# Minibinder substitutions against a Chloroflexota DUF2249 domain-containing protein

Target sequence: MNTQILADKIIELTEHFNRYVFDHPEILDRIPNKAVLVLLDVDDPEFNLANLELAEATPLSAGGQRVHIKMKKQMRTIRQVHWEADIQPTPQLA

Starting minibinder, 65 residues: SERVFLLIEYEDDRTRREVLALLAAMSLIYLDEPDGIKVLIRRDEAEELIEELRRIFGSRIRISE

The predicted pose of the binder on its target:
Amino acid sequence: MNTQILADKIIELTEHFNRYVFDHPEILDRIPNKAVLVLLDVDDPEFNLANLELAEATPLSAGGQRVHIKMKKQMRTIRQVHWEADIQPTPQLA
Amino acid sequence: SERVFLLIEYEDDRTRREVLALLAAMSLIYLDEPDGIKVLIRRDEAEELIEELRRIFGSRIRISE
């Protein structure tokens, strides 16, 4: 996988994960202190292989550990209340 | 343990980019928002982070809880 494509996707997944954590801060109780997070996309095995190889090539500091976070993109239909107006022609006898 | 939100305000865009790069290197949870960079962090880790940020950036940033 191209290095630039790999870096761009890591940035993209990190932004999504950070937003998720801000919406669900309790998940931090499941993440060890000083963890190095490796974000994976369940639907992109080529990316996952490349990112795991990159993570394994990066030394951990003493006491550090890697935690894998599996991200899955989900498409959802959102129910929203929408009001629409229709202007009726004025009846006329011309 | 208890978590806190830190707000990091910066003087200019160069400082913003440098702060973001540091937070990413530390694998911290942050959002880059129009009113500043928000960091979600455990309270027992926050003091060390604040000290490090003030050491590196000094008056170029303001940090609040």
């Amino acid at each position: 996988m191209n290095t630039q494509i790999l870096a761009d996707k890591i940035i993209e997944l990190t932004e999504h994960f950070n937003r998720y954590v801000f919406d669900h801060p309790e998940i931090l109780d499941r993440i060890p202190n000083k963890a190095v997070l490796v974000l994976l996309d369940v639907d992109d095995p080529e990316f996952n292989l490349a990112n795991l190889e990159l993570a394994e090539a990066t030394p951990l500091s003493a006491g550090g550990q890697r935690v894998h976070i599996k991200m899955k993109k989900q498409m959802r239909t959102i129910r929203q209340v929408h009001w629409e107006a229709d202007i009726q022609p004025t009846p006329q006898l011309a | 343990s208890e978590r806190v939100f830190l707000l990091i305000e910066y003087e200019d865009d160069r400082t913003r980019r440098e702060v973001l790069a540091l937070l990413a290197a530390m694998s911290l949870i942050y959002l880059d928002e129009p009113d500043g960079i928000k960091v979600l962090i455990r309270r027992d880790e926050a003091e060390e982070l604040i000290e490090e940020l003030r050491r590196i950036f000094g008056s170029r940033i303001r940090i609040s809880e």

The site on the target runs from a helical stretch through a loop (I31 to A35) into a strand (V36 and L37). It offers hydrophobic side chains, including F17, V21, F22, P25 and L28, alongside the polar N18 and N33 and the charged R19, E26, D29 and K34.

All structures here are predicted, and every binding outcome is computed from their interfaces rather than measured. Each variant is made from and compared with the baseline, the best design so far. The initial baseline is the starting design, which has no reliable placement on the target.

## L31Y and E45L

With L31Y in the binder's second strand and E45L in its second helix, the complex is predicted to form about as readily as before. Neither design settles into a dependable pose, so there are no contacts to compare, and the effects of the two substitutions cannot be separated. Neither is kept.

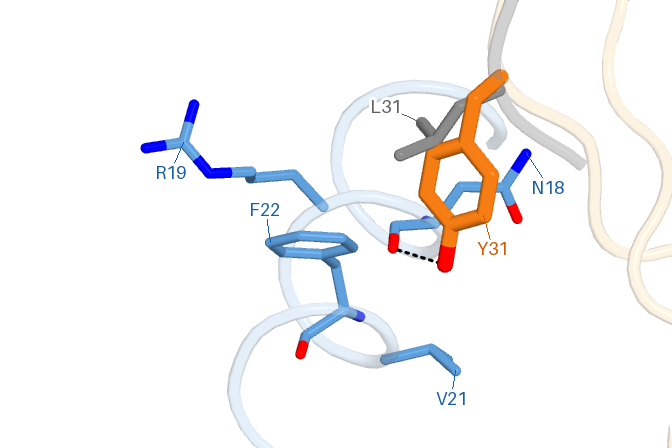
Binder substitution L31Y is shown with target N18, R19, V21 and F22, with the old side chain in gray, the new one in orange and the target's residues in blue. Throughout, dashed lines are the polar contacts of just the one model drawn; a bond that most other predictions lack is treated as absent in the text.

## Y30Q

The Y30Q variant is judged worse than the baseline in predicted binding. An aromatic side chain in the second strand gives way to a flexible polar amide. The binder's placement is uncertain with either, so contacts cannot explain the loss. Y30 stays.

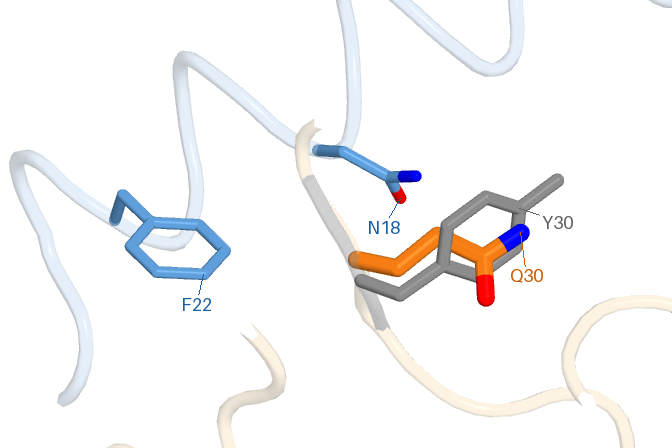
Binder substitution Y30Q is shown with target N18 and F22.

## L31F

Modelling L31F suggests poorer binding to the target. Phenylalanine keeps this second-strand position hydrophobic but is larger and flatter than leucine. Shape may therefore matter here, although there is no trustworthy pose to check that against. L31 stays.

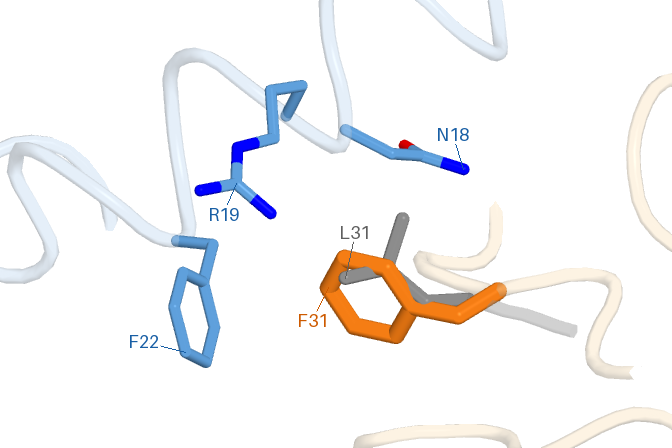
Binder substitution L31F is shown with target N18, R19 and F22.

## R3H

R3H is expected to leave binding roughly on par with the baseline. It replaces a long, positively charged side chain in the first strand with a shorter, mostly neutral ring. The binder still lacks a well-defined position on the target, and the substitution is dropped.

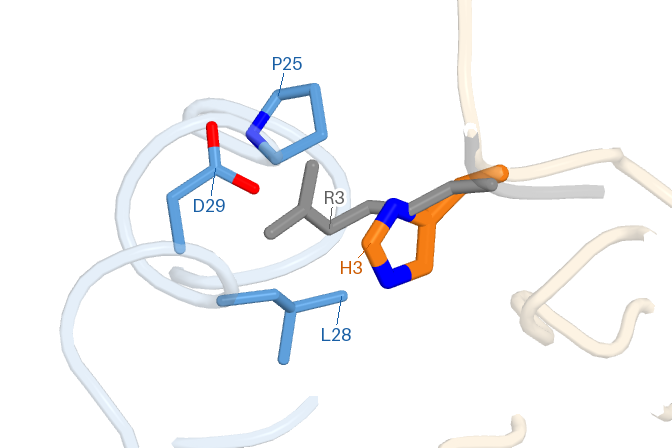
Binder substitution R3H is shown with target P25, L28 and D29.

## I29Y

In the binder's second strand, I29Y leaves predicted affinity about the same. Unlike the baseline, this variant does take up a definite pose, with Y29 resting against target F17, V21, L28 and L37. An aromatic ring is a plausible partner for these hydrophobic residues, but the contacts bring no clear advantage, and I29 stays.

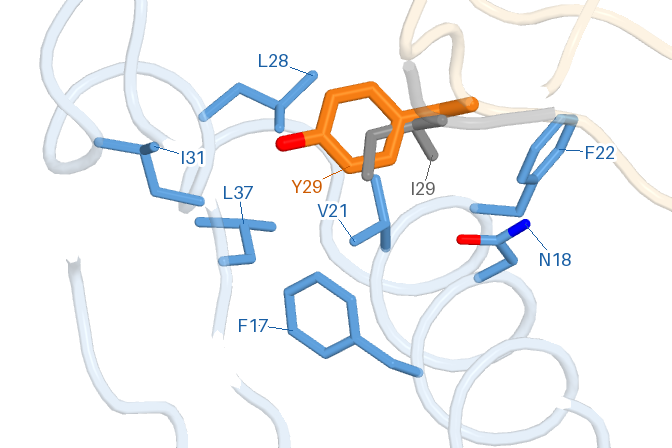
Binder substitution I29Y is shown with target F17, N18, V21, F22, L28, I31 and L37.

## I29L

With I29L, the complex is predicted to form less readily. Leucine matches isoleucine in size but branches farther from the backbone, which generally suits a strand less well. That could contribute, but neither design has a reliable pose to show the cause. The starting design remains the baseline.

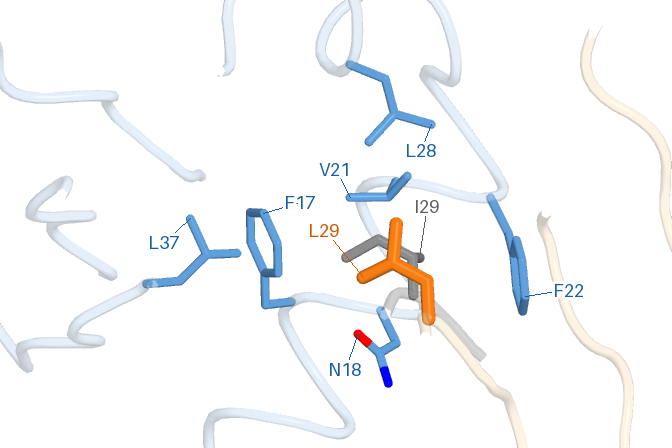
Binder substitution I29L is shown with target F17, N18, V21, F22, L28 and L37.

## R3K

The R3K variant is judged far better than the baseline in predicted binding. The previously unplaced binder now adopts a well-defined pose, in which K3 lies against target L28 and forms a salt bridge with target D29.

Arginine is also positive, so charge alone cannot account for the gain. Lysine's slimmer tip may fit beside L28 while reaching D29, where arginine's broad end and histidine's short ring may not. R3K is carried forward into the new baseline.

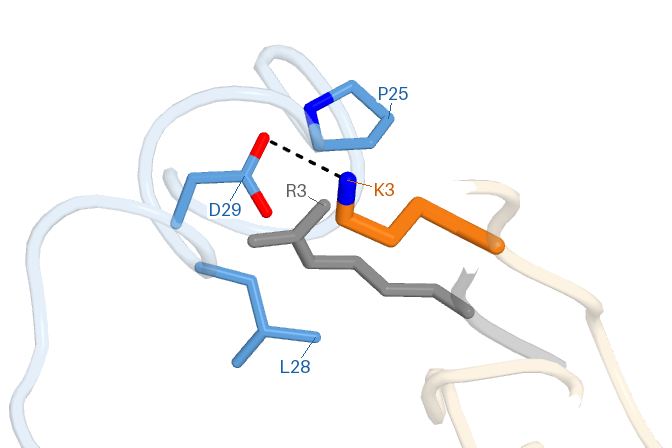
Binder substitution R3K is shown with target P25, L28 and D29.

## K3Y and Y30T

Modelling K3Y together with Y30T suggests much poorer binding. In the baseline, K3 engages target L28 and D29, while Y30 makes a backbone hydrogen bond to target N18. The variant has no dependable pose. Tyrosine cannot replace the salt bridge, and threonine removes the ring at position 30, so either substitution or both could be responsible. Both are dropped.

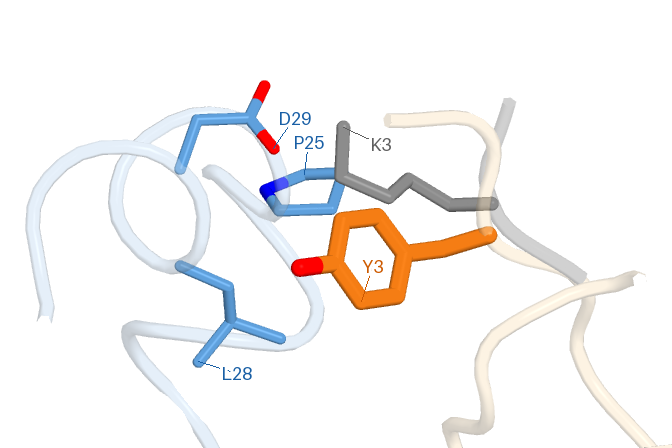
Binder substitution K3Y is shown with target P25, L28 and D29.

## L31Y

On its own, L31Y is expected to make binding far looser than the baseline's. L31 nestles against target N18, R19 and F22, whereas with tyrosine the binder can no longer be placed reliably.

Together with L31F, this suggests that an aromatic ring fits poorly here. The neutral result for L31Y with E45L came from a baseline that had no settled pose to lose, which may have hidden the cost. L31 stays.

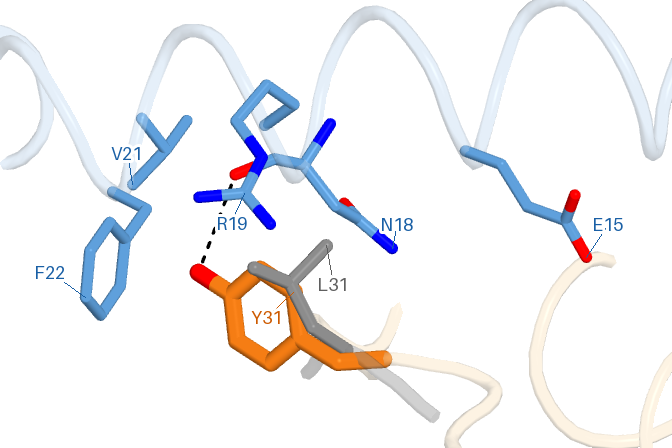
Binder substitution L31Y is shown with target E15, N18, R19, V21 and F22.

## Y30S

Y30S decreases the binder's predicted affinity for the target. Serine preserves the backbone hydrogen bond to target N18, but elsewhere binder R42 loses its packing against target L28. The tyrosine side chain may help indirectly, perhaps by supporting the binder's strands, which would also fit the result for Y30Q. Y30 is retained.

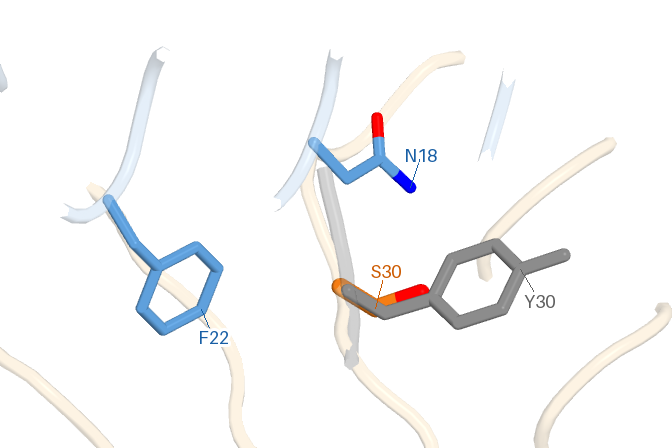
Binder substitution Y30S is shown with target N18 and F22.

## I29W

With I29W, the complex is predicted to form far less readily. I29 sits against target N18, V21 and F22, and tryptophan leaves the pose uncertain. Its double ring may be too bulky. Size is not the whole explanation, since the starting design tolerates tyrosine here and fares worse with leucine, so shape probably matters too. The baseline is unchanged.

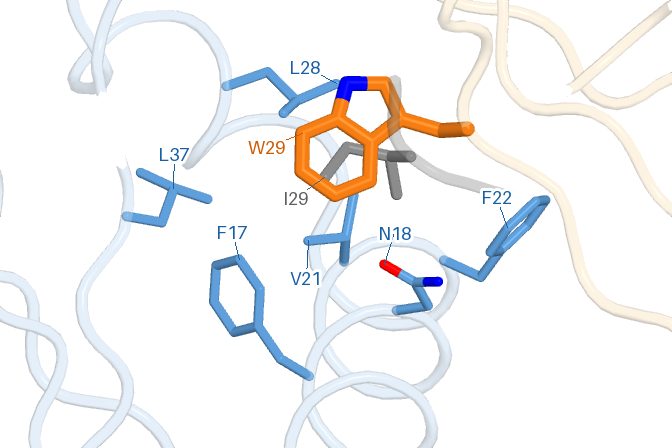
Binder substitution I29W is shown with target F17, N18, V21, F22, L28 and L37.

## E33T

The E33T variant is judged far worse in predicted binding. E33, in the binder's second strand, forms a salt bridge with target R19, while T33 makes no consistent contact with the target. Threonine is shorter and uncharged, so the lost charge pair is the likely cause. E33 stays.

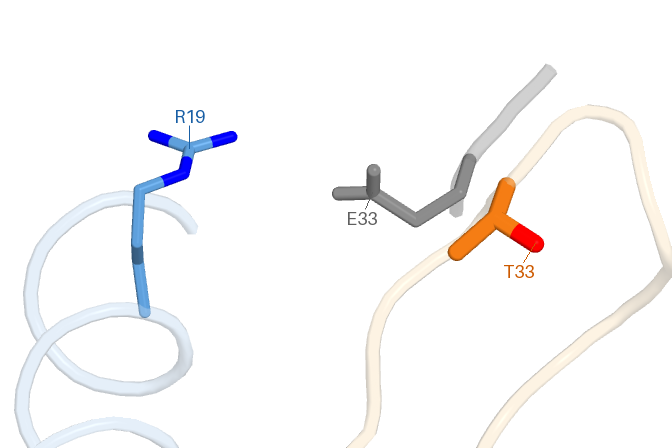
Binder substitution E33T is shown with target R19.

## R42M

Modelling R42M suggests much poorer binding. R42, in the third strand, leans on target L28 and donates a hydrogen bond to its backbone. With methionine, no reliable pose remains. Methionine offers a long chain for packing but no side-chain donor or charge, which suggests that this position needs its polar tip. The substitution is dropped.

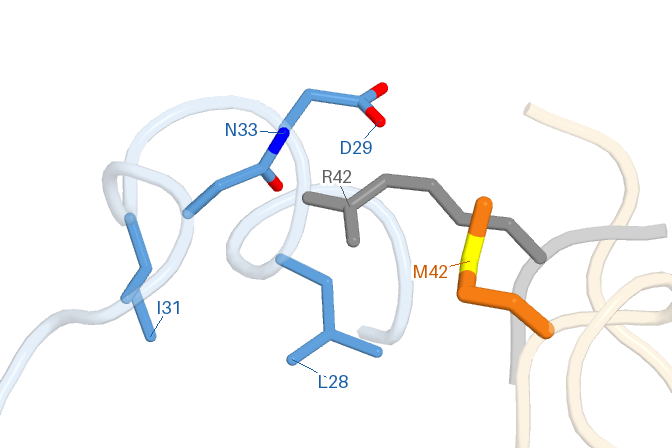
Binder substitution R42M is shown with target L28, D29, I31 and N33.

## R42K

R42K is expected to give tighter binding than the baseline. Lysine keeps both the packing and the backbone hydrogen bond at target L28, and adds hydrogen bonds to target N33 and the backbone of target I31. Nearby, binder L40 comes to rest against target L28, and binder E45 against target N33.

The compact ammonium group may fit among the acceptors at the start of the target's loop better than arginine's flat tip, letting neighbouring residues close in. R42K joins R3K in the baseline.

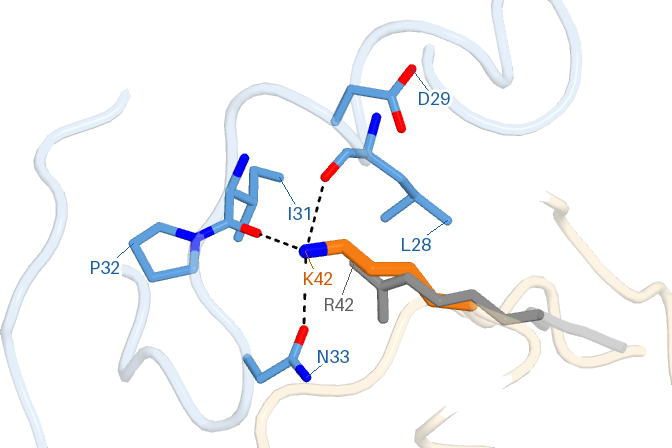
Binder substitution R42K is shown with target L28, D29, I31, P32 and N33.

## Y30V

Y30V sharply decreases predicted affinity. The backbone hydrogen bond to target N18 survives, but binder I29 loses contact with target F17, and binder K42 loses its hydrogen bonds to the backbones of target L28 and I31.

Valine is well suited to strands, so strand preference is an unlikely cause. As with serine, the losses appear at other positions, consistent with a supporting role for the tyrosine side chain. Y30 stays.

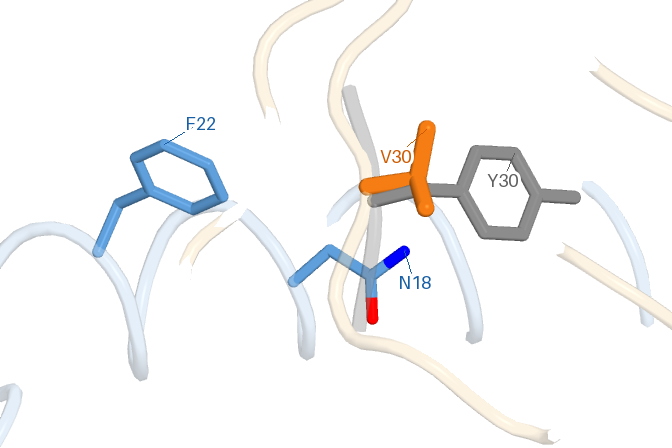
Binder substitution Y30V is shown with target N18 and F22.

## F5Y and S27F

With F5Y and S27F together, the complex is predicted to form more readily. In the first strand, Y5 lies against target F22 as F5 does. In a binder loop, S27 only grazes target A35, V36 and L37, whereas F27 settles against V36 and L37.

Covering that hydrophobic strand with a ring is a plausible source of the gain, but neither substitution is tested alone, so the credit belongs to the pair. Both are carried forward.

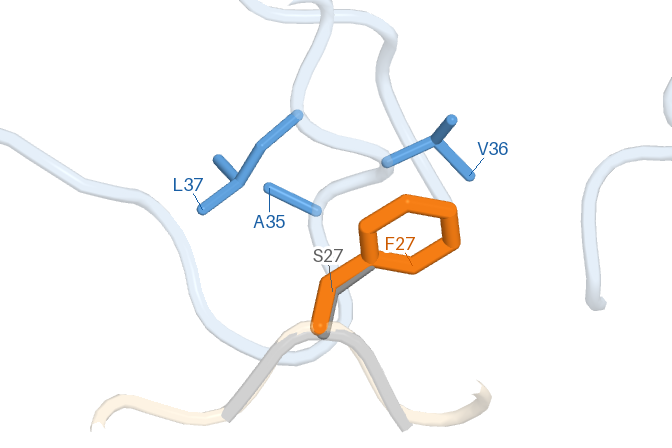
Binder substitution S27F is shown with target A35, V36 and L37.

## R3K, F5Y, S27F and R42K combined

The best design overall carries these four substitutions: SEKVYLLIEYEDDRTRREVLALLAAMFLIYLDEPDGIKVLIKRDEAEELIEELRRIFGSRIRISE

Its predicted binding is far better than that of the starting design, and its interface is modelled with confidence.

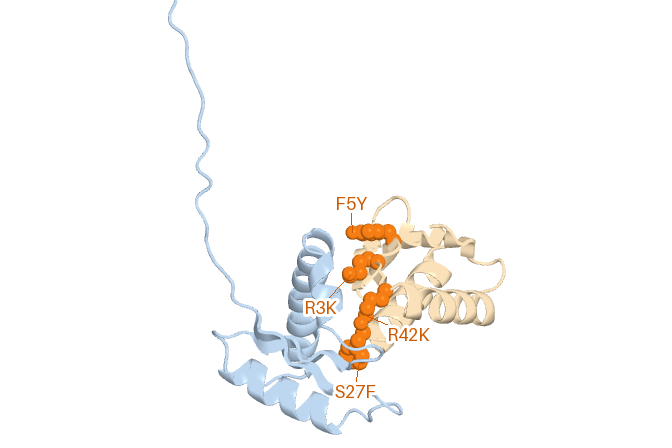
The whole final complex is shown with the target in pale blue, the binder in pale orange and the side chains that differ from the start as orange spheres.

## What this target wants from a binder

The predictions favor hydrophobic side chains on the binder's strands, laid across the target's helical stretch. Binder I29, L31 and L40 together cover target F17, N18, R19, V21, F22, P25 and L28, while binder Y5 and K38 also meet F22. Binder F27 extends the packing to target V36 and L37, with a benefit seen only alongside Y5.

Around this patch, they favor lysine over arginine at binder positions 3 and 42. K3 pairs with target D29, and in the best design K42 donates hydrogen bonds to target N33 and the I31 backbone. Binder S1, D44 and E48 add polar contacts with target D29, N33 and K34 respectively, though no variant tests them. Glutamate is favored over threonine at binder position 33, although its salt bridge with target R19 is not among the best design's contacts.

The predictions argue against aromatic rings at binder position 31, tryptophan or leucine at 29, and methionine at 42. They also favor keeping Y30: its contact with the target is through the backbone, yet every variant with a smaller side chain there is predicted to bind less well.